# Interface mutations in a nanobody directed at a GFA family protein

The surface covered by the nanobody (VHH) lies on a GFA family protein from an unclassified member of the Porticoccaceae. It spans a short helix, several strands and nearby loops, and it mixes hydrophobic, polar and charged side chains. All structures and binding effects described here are computed, and none is an experimental finding.

Target sequence, possibly one domain of the protein: MLGSCLCGQIKYEVACFDPEISNCHCAMCRKFHGAAFATYGKVQRQDFRWLQGQALILTYQSSITAERGFCRCCGSSLYYKFVGQDDQISIAIGTLDEEPSRSVDNSIFCSSKPLWSVCNTDIPEYQEWRNPA

Starting nanobody: QVQLQESGGGLVQAGGSLRLSCVASGRYSGSGERVWFRQAPGKERKFVAAISEETKILAESVKGRFTISRDNAKNTVHLQMNSLKPEDTAVYYCHSYDRSTIKDYWGKGTQVTVSS

Predicted complex (target, then binder):
């Protein structure tokens, strides 16, 4: 599956997503994407590669443990990852150029849903993380 | 709102150990990020350790001596401090960043004093 930023200068490839693609309604995701929620799929290191334009990625450390990447040229939000966890990355599904093999499986951080958005209730919902630790 | 309370500080001799605890109350931020900072007299607050859902980060100056862990059932994060040195003397602060509201919460701090 191929993906790219809005301007097309950054391109990547995903072989497969881990199970459970999620809609995240937390305030960080909403502000980073300017949207009611963000859709992320987790990808293992061996299943992901940058094809072009990696040097155009700017990063924002949104907390001590979280890093978010976006295109410096067009602003497309591409990924988030946890600092110190280099074996996986969460891809913003909206940046795919091809349909993923699976649909959204659940919604997380539903306790932070904005009142102005209309939400699908046919999938599992979690108040915060899927597996509260 | 999230309220944070540190405990476990005190006076200890060099080479000793202390275990700090940070209990969160109010909204459940125990599954989110929890961070320890420390501030020595007259110096700026410095990062010590962080724990989140999927990662732990330790400052280079404390790697191998400190560990961070969480007990989600009690909304508590622990900082185990071993092989303490006088330069570890500081007020230790617990911090939580609430990704649901984008607000910072700080505890009042706990004093750690390491004598030679």
């Amino acid at each position: 599956m191929l993906g790219s930023c809005l301007c097309g200068q950054i391109k990547y490839e995903v072989a497969c997503f881990d199970p459970e693609i999620s809609n995240c309604h937390c305030a960080m995701c909403r502000k980073f994407h300017g949207a009611a929620f963000a859709t992320y799929g987790k990808v293992q290191r061996q299943d992901f590669r940058w094809l072009q334009g990696q040097a155009l990625i700017l990063t924002y450390q949104s907390s001590i443990t979280a890093e978010r990447g976006f295109c410096r040229c067009c602003g497309s939000s591409l990924y988030y990852k946890f600092v110190g966890q280099d074996d996986q990355i969460s891809i913003a599904i909206g940046t795919l150029d091809e349909e993923p093999s699976r649909s959204v499986d659940n919604s997380i951080f539903c306790s932070s849903k904005p009142l102005w958005s209309v939400c699908n209730t046919d999938i599992p919902e979690y108040q915060e993380w899927r597996n509260p630790a | 709102q999230v309220q944070l309370q540190e405990s476990g500080g005190g006076l200890v001799q060099a080479g000793g150990s202390l275990r700090l605890s940070c209990v969160a109350s109010g909204r459940y931020s125990g599954s989110g990020e929890r961070v320890w900072f420390r501030q020595a007299p007259g110096k700026e607050r410095k990062f010590v350790a962080a724990i989140s859902e999927e990662t732990k980060i330790l400052a280079e100056s404390v790697k191998g001596r400190f560990t961070i862990s969480r007990d989600n059932a009690k909304n508590t994060v622990h900082l185990q401090m071993n092989s303490l040195k006088p330069e570890d003397t500081a007020v230790y602060y617990c911090h939580s960043y609430d990704r649901s509201t984008i607000k910072d919460y700080w505890g009042k701090g706990t004093q750690v004093t390491v004598s030679s």

Residues are numbered sequentially along each chain, without an antibody numbering scheme. Every mutation is in the nanobody, and each mutant is compared with the parent, meaning the best design up to that point.

## 1. p.Glu33Asn

Binding to the target is examined for p.Glu33Asn, and the predicted result is a large loss relative to the parent. In the parent, Glu33 of CDR1 hydrogen-bonds to target Ser63 and Thr65 and to the backbone of Ile64 and Thr65, while packing against the latter two residues. The mutant cannot be placed reliably on the target, so its contacts are unknown. Asparagine is shorter and uncharged, and probably cannot reproduce this network.

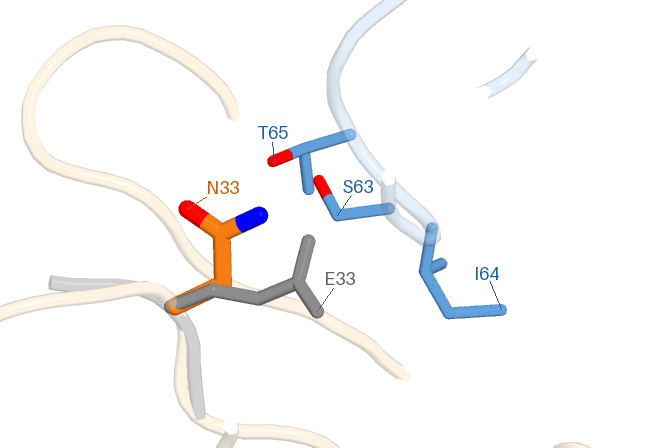
Close-up of p.Glu33Asn laid onto the parent's pose, with the old side chain in gray, the new one in orange and target Ser63, Ile64 and Thr65 in blue. Each close-up shows one of several predicted models, with close polar atoms joined by dashes; only those that persist from model to model count as bonds in the text.

## 2. p.Thr55Ile

The predicted effect of p.Thr55Ile on affinity is detrimental. Thr55 of CDR2 rests against target Thr65 and Phe82, and no dependable pose emerges with isoleucine in its place. Both side chains branch at the beta carbon, but isoleucine is larger and has no hydroxyl. The site may need threonine's compact shape, its polarity or both.

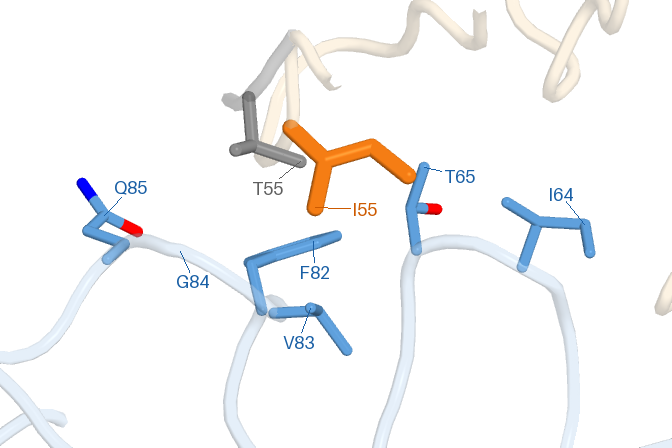
The p.Thr55Ile mutant laid onto the parent's pose, near target Thr65, Phe82 and Val83.

## 3. p.Glu54Ile

Modeled here is p.Glu54Ile, which appears to impair binding severely. In the parent, Glu54 of CDR2 forms a salt bridge with target Lys42, hydrogen-bonds to Gln88 and lies against Phe82. The mutant's placement is uncertain. Isoleucine could in principle still touch the aromatic ring, but its side chain offers nothing to either polar partner, which likely accounts for the loss.

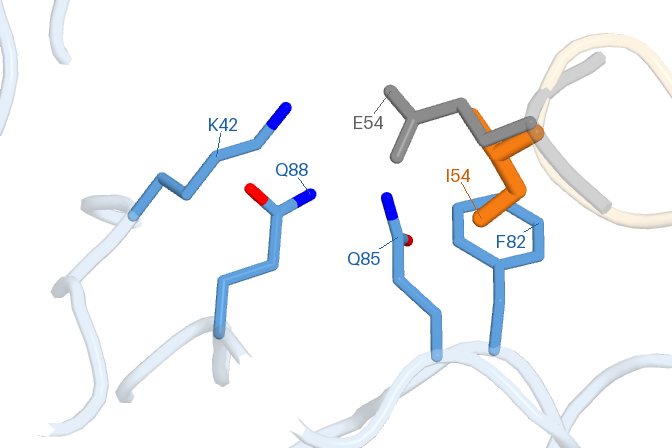
The p.Glu54Ile mutant superimposed on the parent's pose, with target Lys42, Phe82 and Gln88.

## 4. p.Thr55Tyr

For p.Thr55Tyr, the computed effect on binding is strongly unfavorable. Tyrosine keeps a hydroxyl but carries it at the far end of a bulky ring, where the parent fits a small side chain against target Thr65 and Phe82. No trustworthy complex results. This loss exceeds that with isoleucine, which suggests that room at nanobody position 55 is limited.

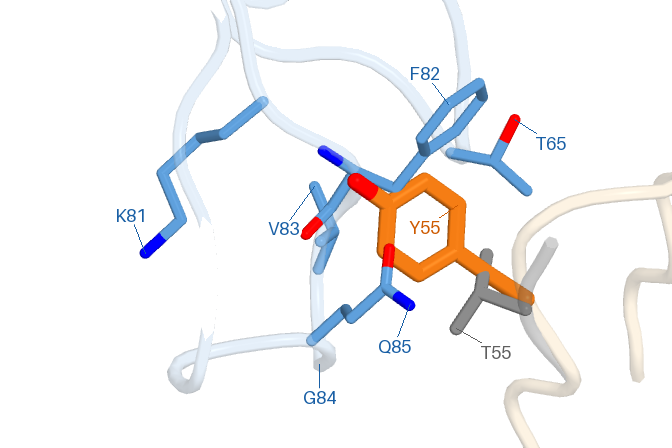
The p.Thr55Tyr mutant laid onto the parent's pose, beside target Thr65, Phe82, Val83 and Gly84.

## 5. p.Ile57Val/p.Arg99Tyr

With p.Ile57Val/p.Arg99Tyr swapped in, the nanobody is predicted to be a much weaker binder. In the parent, Ile57 of CDR2 contacts target Thr65 and Val83. Arg99 of CDR3 packs against target Cys26, Met28, Phe109 and Trp129, and its backbone hydrogen-bonds to that of Ala27 and Met28. The mutant has no well-defined pose. Valine shortens one side chain and tyrosine replaces a flexible one with a rigid ring, but this pair alone cannot show which matters more.

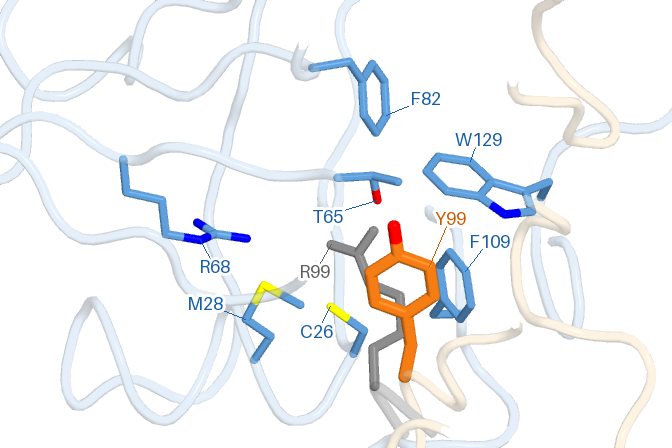
Close-up of p.Arg99Tyr among target Cys26, Met28, Arg68, Phe109 and Trp129.

## 6. p.Arg99Asp

All told, p.Arg99Asp is expected to bind the target far more weakly. The parent's Arg99 sits close to target Arg68, a like charge, so an acidic replacement might seem attractive. Aspartate, however, is too short to supply arginine's long aliphatic stem, and it would bring a carboxylate toward target Met28, Phe109 and Trp129. With no reliable pose to inspect, the inference is that well-fitted packing here outweighs any relief of repulsion.

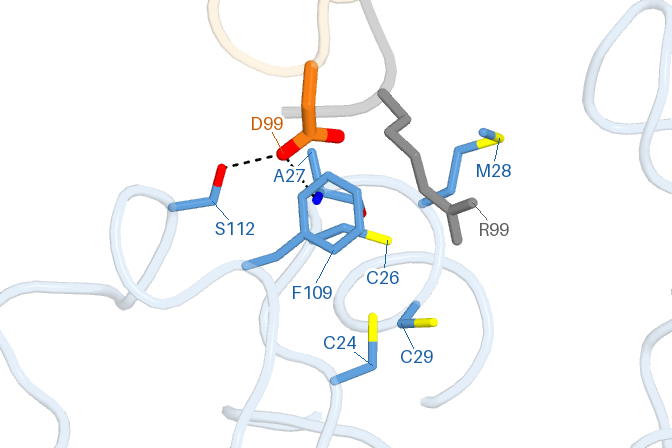
Close-up of p.Arg99Asp with target Cys26, Ala27, Met28 and Phe109.

## 7. p.Ser100Tyr

When p.Ser100Tyr is examined for binding, the prediction is a large loss against the parent. Ser100 of CDR3 hydrogen-bonds to target Ser112 and directly follows the closely packed Arg99. The tyrosine mutant does not settle into a credible pose. A large ring may crowd the spot where this loop approaches the target.

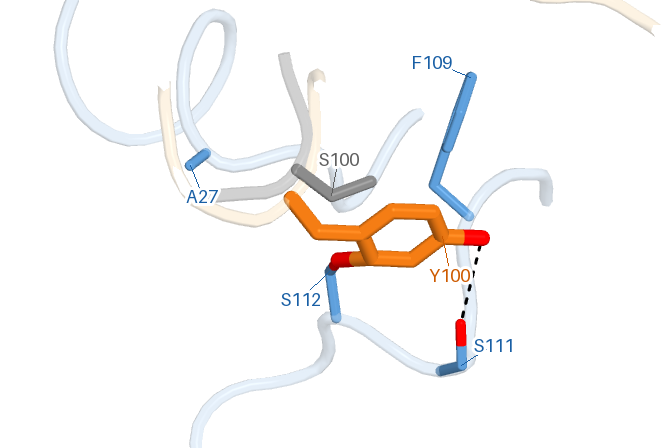
Close-up of p.Ser100Tyr near target Ala27, Phe109 and Ser112.

## 8. p.Glu33Gln

The modeled effect of p.Glu33Gln on affinity is highly detrimental. Glutamine has the reach of glutamate, yet it too leaves the binding mode unresolved, so length alone does not explain the asparagine result. Both amides remove the charge and turn an acceptor oxygen into a donor group. The hydroxyls and backbone of target Ser63 to Thr65 probably call for a carboxylate.

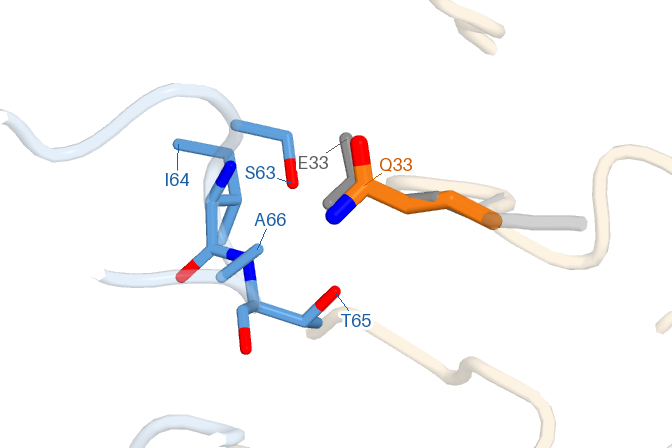
The p.Glu33Gln mutant overlaid on the parent's pose, next to target Ser63, Ile64 and Thr65.

## 9. p.Ser52Phe/p.Arg99Tyr

In the model, p.Ser52Phe/p.Arg99Tyr appears to impair binding. The parent's Ser52, in CDR2, is a small residue set against target Thr65, while Arg99 occupies the site bordered by target Met28, Phe109 and Trp129. The mutant puts an aromatic ring at each position and cannot be positioned with confidence. Either ring could fit poorly, and their effects are not separated here.

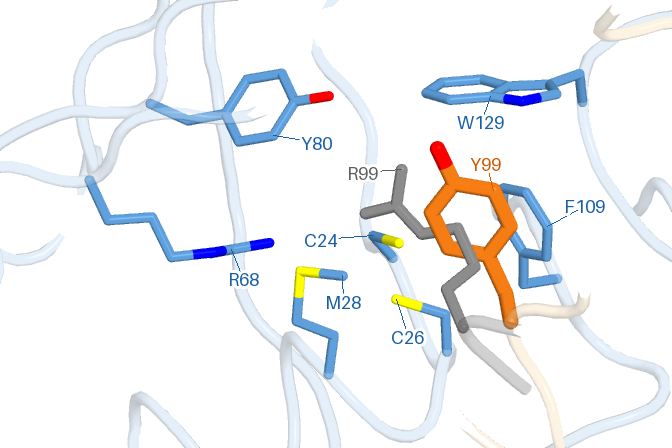
Close-up of p.Arg99Tyr with target Met28, Arg68, Tyr80, Phe109 and Trp129.

## 10. p.Ile102Val

For p.Ile102Val, the predicted effect is unfavorable for binding. Ile102 of CDR3 leans on Ala27 and Lys31 in the target helix, whereas the valine mutant yields only a doubtful pose. The chemistry stays hydrophobic, so the missing methylene group probably matters for reaching the helix. None of the mutations so far is retained.

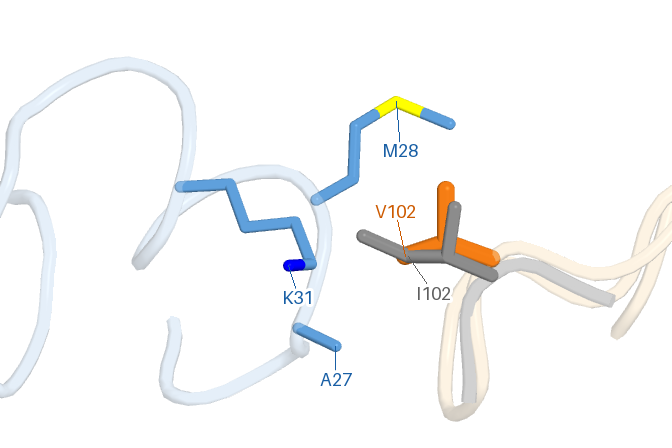
Close-up of p.Ile102Val beside target Ala27, Met28 and Lys31.

## 11. p.Glu53Ile

Swapping in p.Glu53Ile gives a nanobody that is predicted to be a stronger binder. Glu53 of CDR2 lies against target Trp129, with no salt bridge or hydrogen bond to the target. Isoleucine keeps that contact and adds target Phe82, and elsewhere the nanobody's Tyr97 gains contact with target Ser63. A hydrocarbon side chain plausibly suits these aromatic neighbors better than an unpaired carboxylate does. The same substitution fares badly at position 54, where the glutamate has polar partners. This mutant becomes the parent.

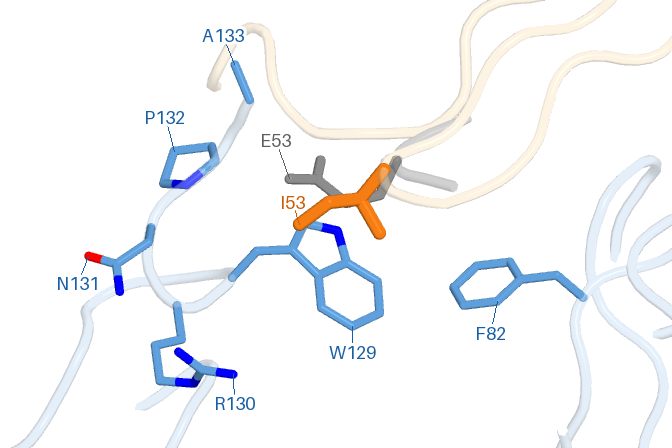
Close-up of p.Glu53Ile with target Phe82, Trp129 and the residues from Arg130 to Ala133.

## 12. p.Ile57Val

Overall, p.Ile57Val is computed to bind the target much more weakly than the new parent. Ile57 packs against target Thr65 and Val83, whereas valine loses Thr65 and only grazes Val83. The full length of isoleucine seems necessary to span them. This mutation may therefore have contributed to the loss in mutant 5, although the parent differs.

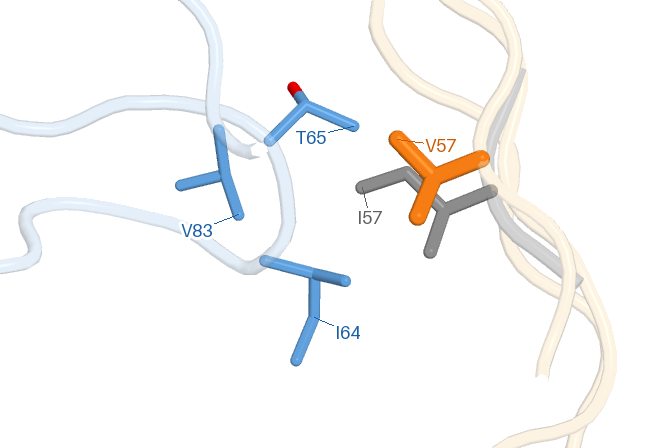
Close-up of p.Ile57Val near target Ile64, Thr65 and Val83.

## 13. p.Ser52Phe

Binding is examined for p.Ser52Phe alone, and the predicted result is a large loss. In the current parent, Ser52 touches both target Thr65 and Phe82. With phenylalanine, the model finds no convincing arrangement of the complex. Although an aromatic target residue is nearby, the space is probably too tight for another ring.

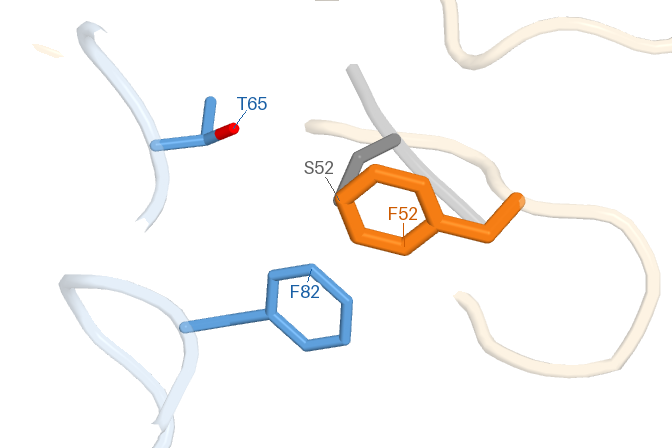
Close-up of p.Ser52Phe with target Thr65 and Phe82.

## 14. p.Ala50Thr/p.Glu54Gln

The expected effect of p.Ala50Thr/p.Glu54Gln on affinity is strongly detrimental. Ala50 of CDR2 only brushes target Ile64 and Thr65. Glu54 pairs with target Lys42, contacts Phe82 and hydrogen-bonds to Gln88 and, through its backbone, to Gln85. The mutant's pose is unreliable. Glutamine cannot form the salt bridge, a shortcoming it shares with isoleucine, but the added bulk of threonine at position 50 could also be responsible.

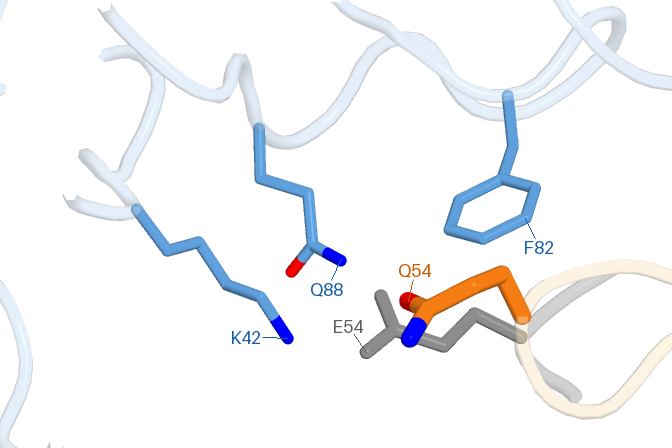
Close-up of p.Glu54Gln laid onto the parent's pose, with target Lys42, Phe82 and Gln88.

## 15. p.Ser52Asp/p.Ser100Gly

Modeled in this case is p.Ser52Asp/p.Ser100Gly, which appears to enhance binding. Asp52 preserves serine's packing against target Thr65 and Phe82 and adds a hydrogen bond to Thr65. Gly100 has no hydroxyl, but its backbone hydrogen-bonds to target Ser112 and to the backbone of Ala27. Removing the side chain may let CDR3 lie closer, consistent with the poor showing of tyrosine here. The nanobody's Asp98 also comes near target Glu128, a potentially repulsive pairing. Neither mutation is tested alone, so the gain belongs to the pair, and both are kept.

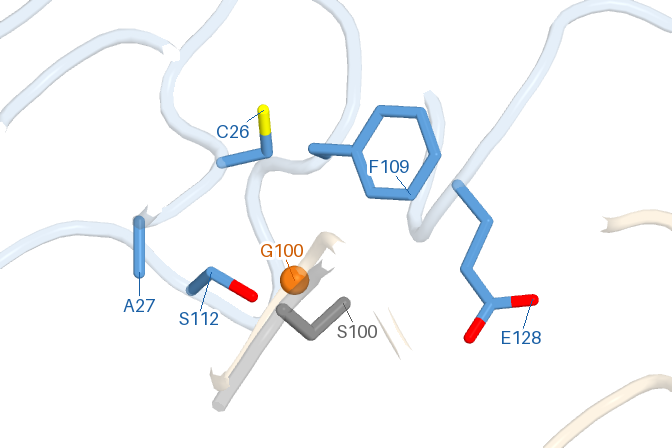
Close-up of p.Ser100Gly with target Cys26, Ala27, Phe109, Ser112 and Glu128.

## The resulting design and what the target favors

The best design carries p.Ser52Asp/p.Glu53Ile/p.Ser100Gly. It is predicted to bind far better than the starting nanobody, and its interface is modeled with confidence.

Final nanobody: QVQLQESGGGLVQAGGSLRLSCVASGRYSGSGERVWFRQAPGKERKFVAAIDIETKILAESVKGRFTISRDNAKNTVHLQMNSLKPEDTAVYYCHSYDRGTIKDYWGKGTQVTVSS

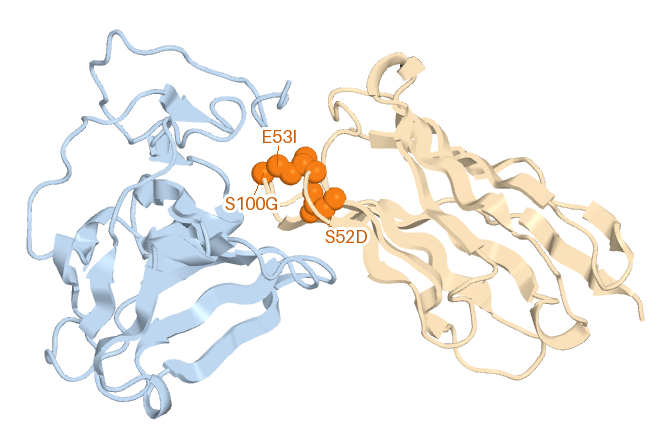
The whole final complex, with the target in pale blue, the nanobody in pale orange and the side chains that differ from the start as orange spheres.

The predictions favor carboxylates where the target supplies polar partners: nanobody Glu33 against target Ser63 to Thr65, and Glu54 against target Lys42 and Gln88. They favor isoleucine at nanobody position 53 beside target Phe82 and Trp129, at 57 across Thr65 and Val83, and at 102 on the helix. Arginine remains preferred at position 99, where it packs among target Cys26, Met28, Phe109 and Trp129 and, in the final design, hydrogen-bonds to Tyr80. Compact residues suit the apparently tight positions, with threonine at 55 and, as a pair, aspartate at 52 and glycine at 100.

The same predictions argue against aromatic rings at nanobody positions 52, 55 and 100, against trimming Ile57 or Ile102 to valine, and against neutralizing Glu33 or Glu54. They also discourage trading the long side chain of Arg99 for a short acidic one merely because a like charge lies nearby.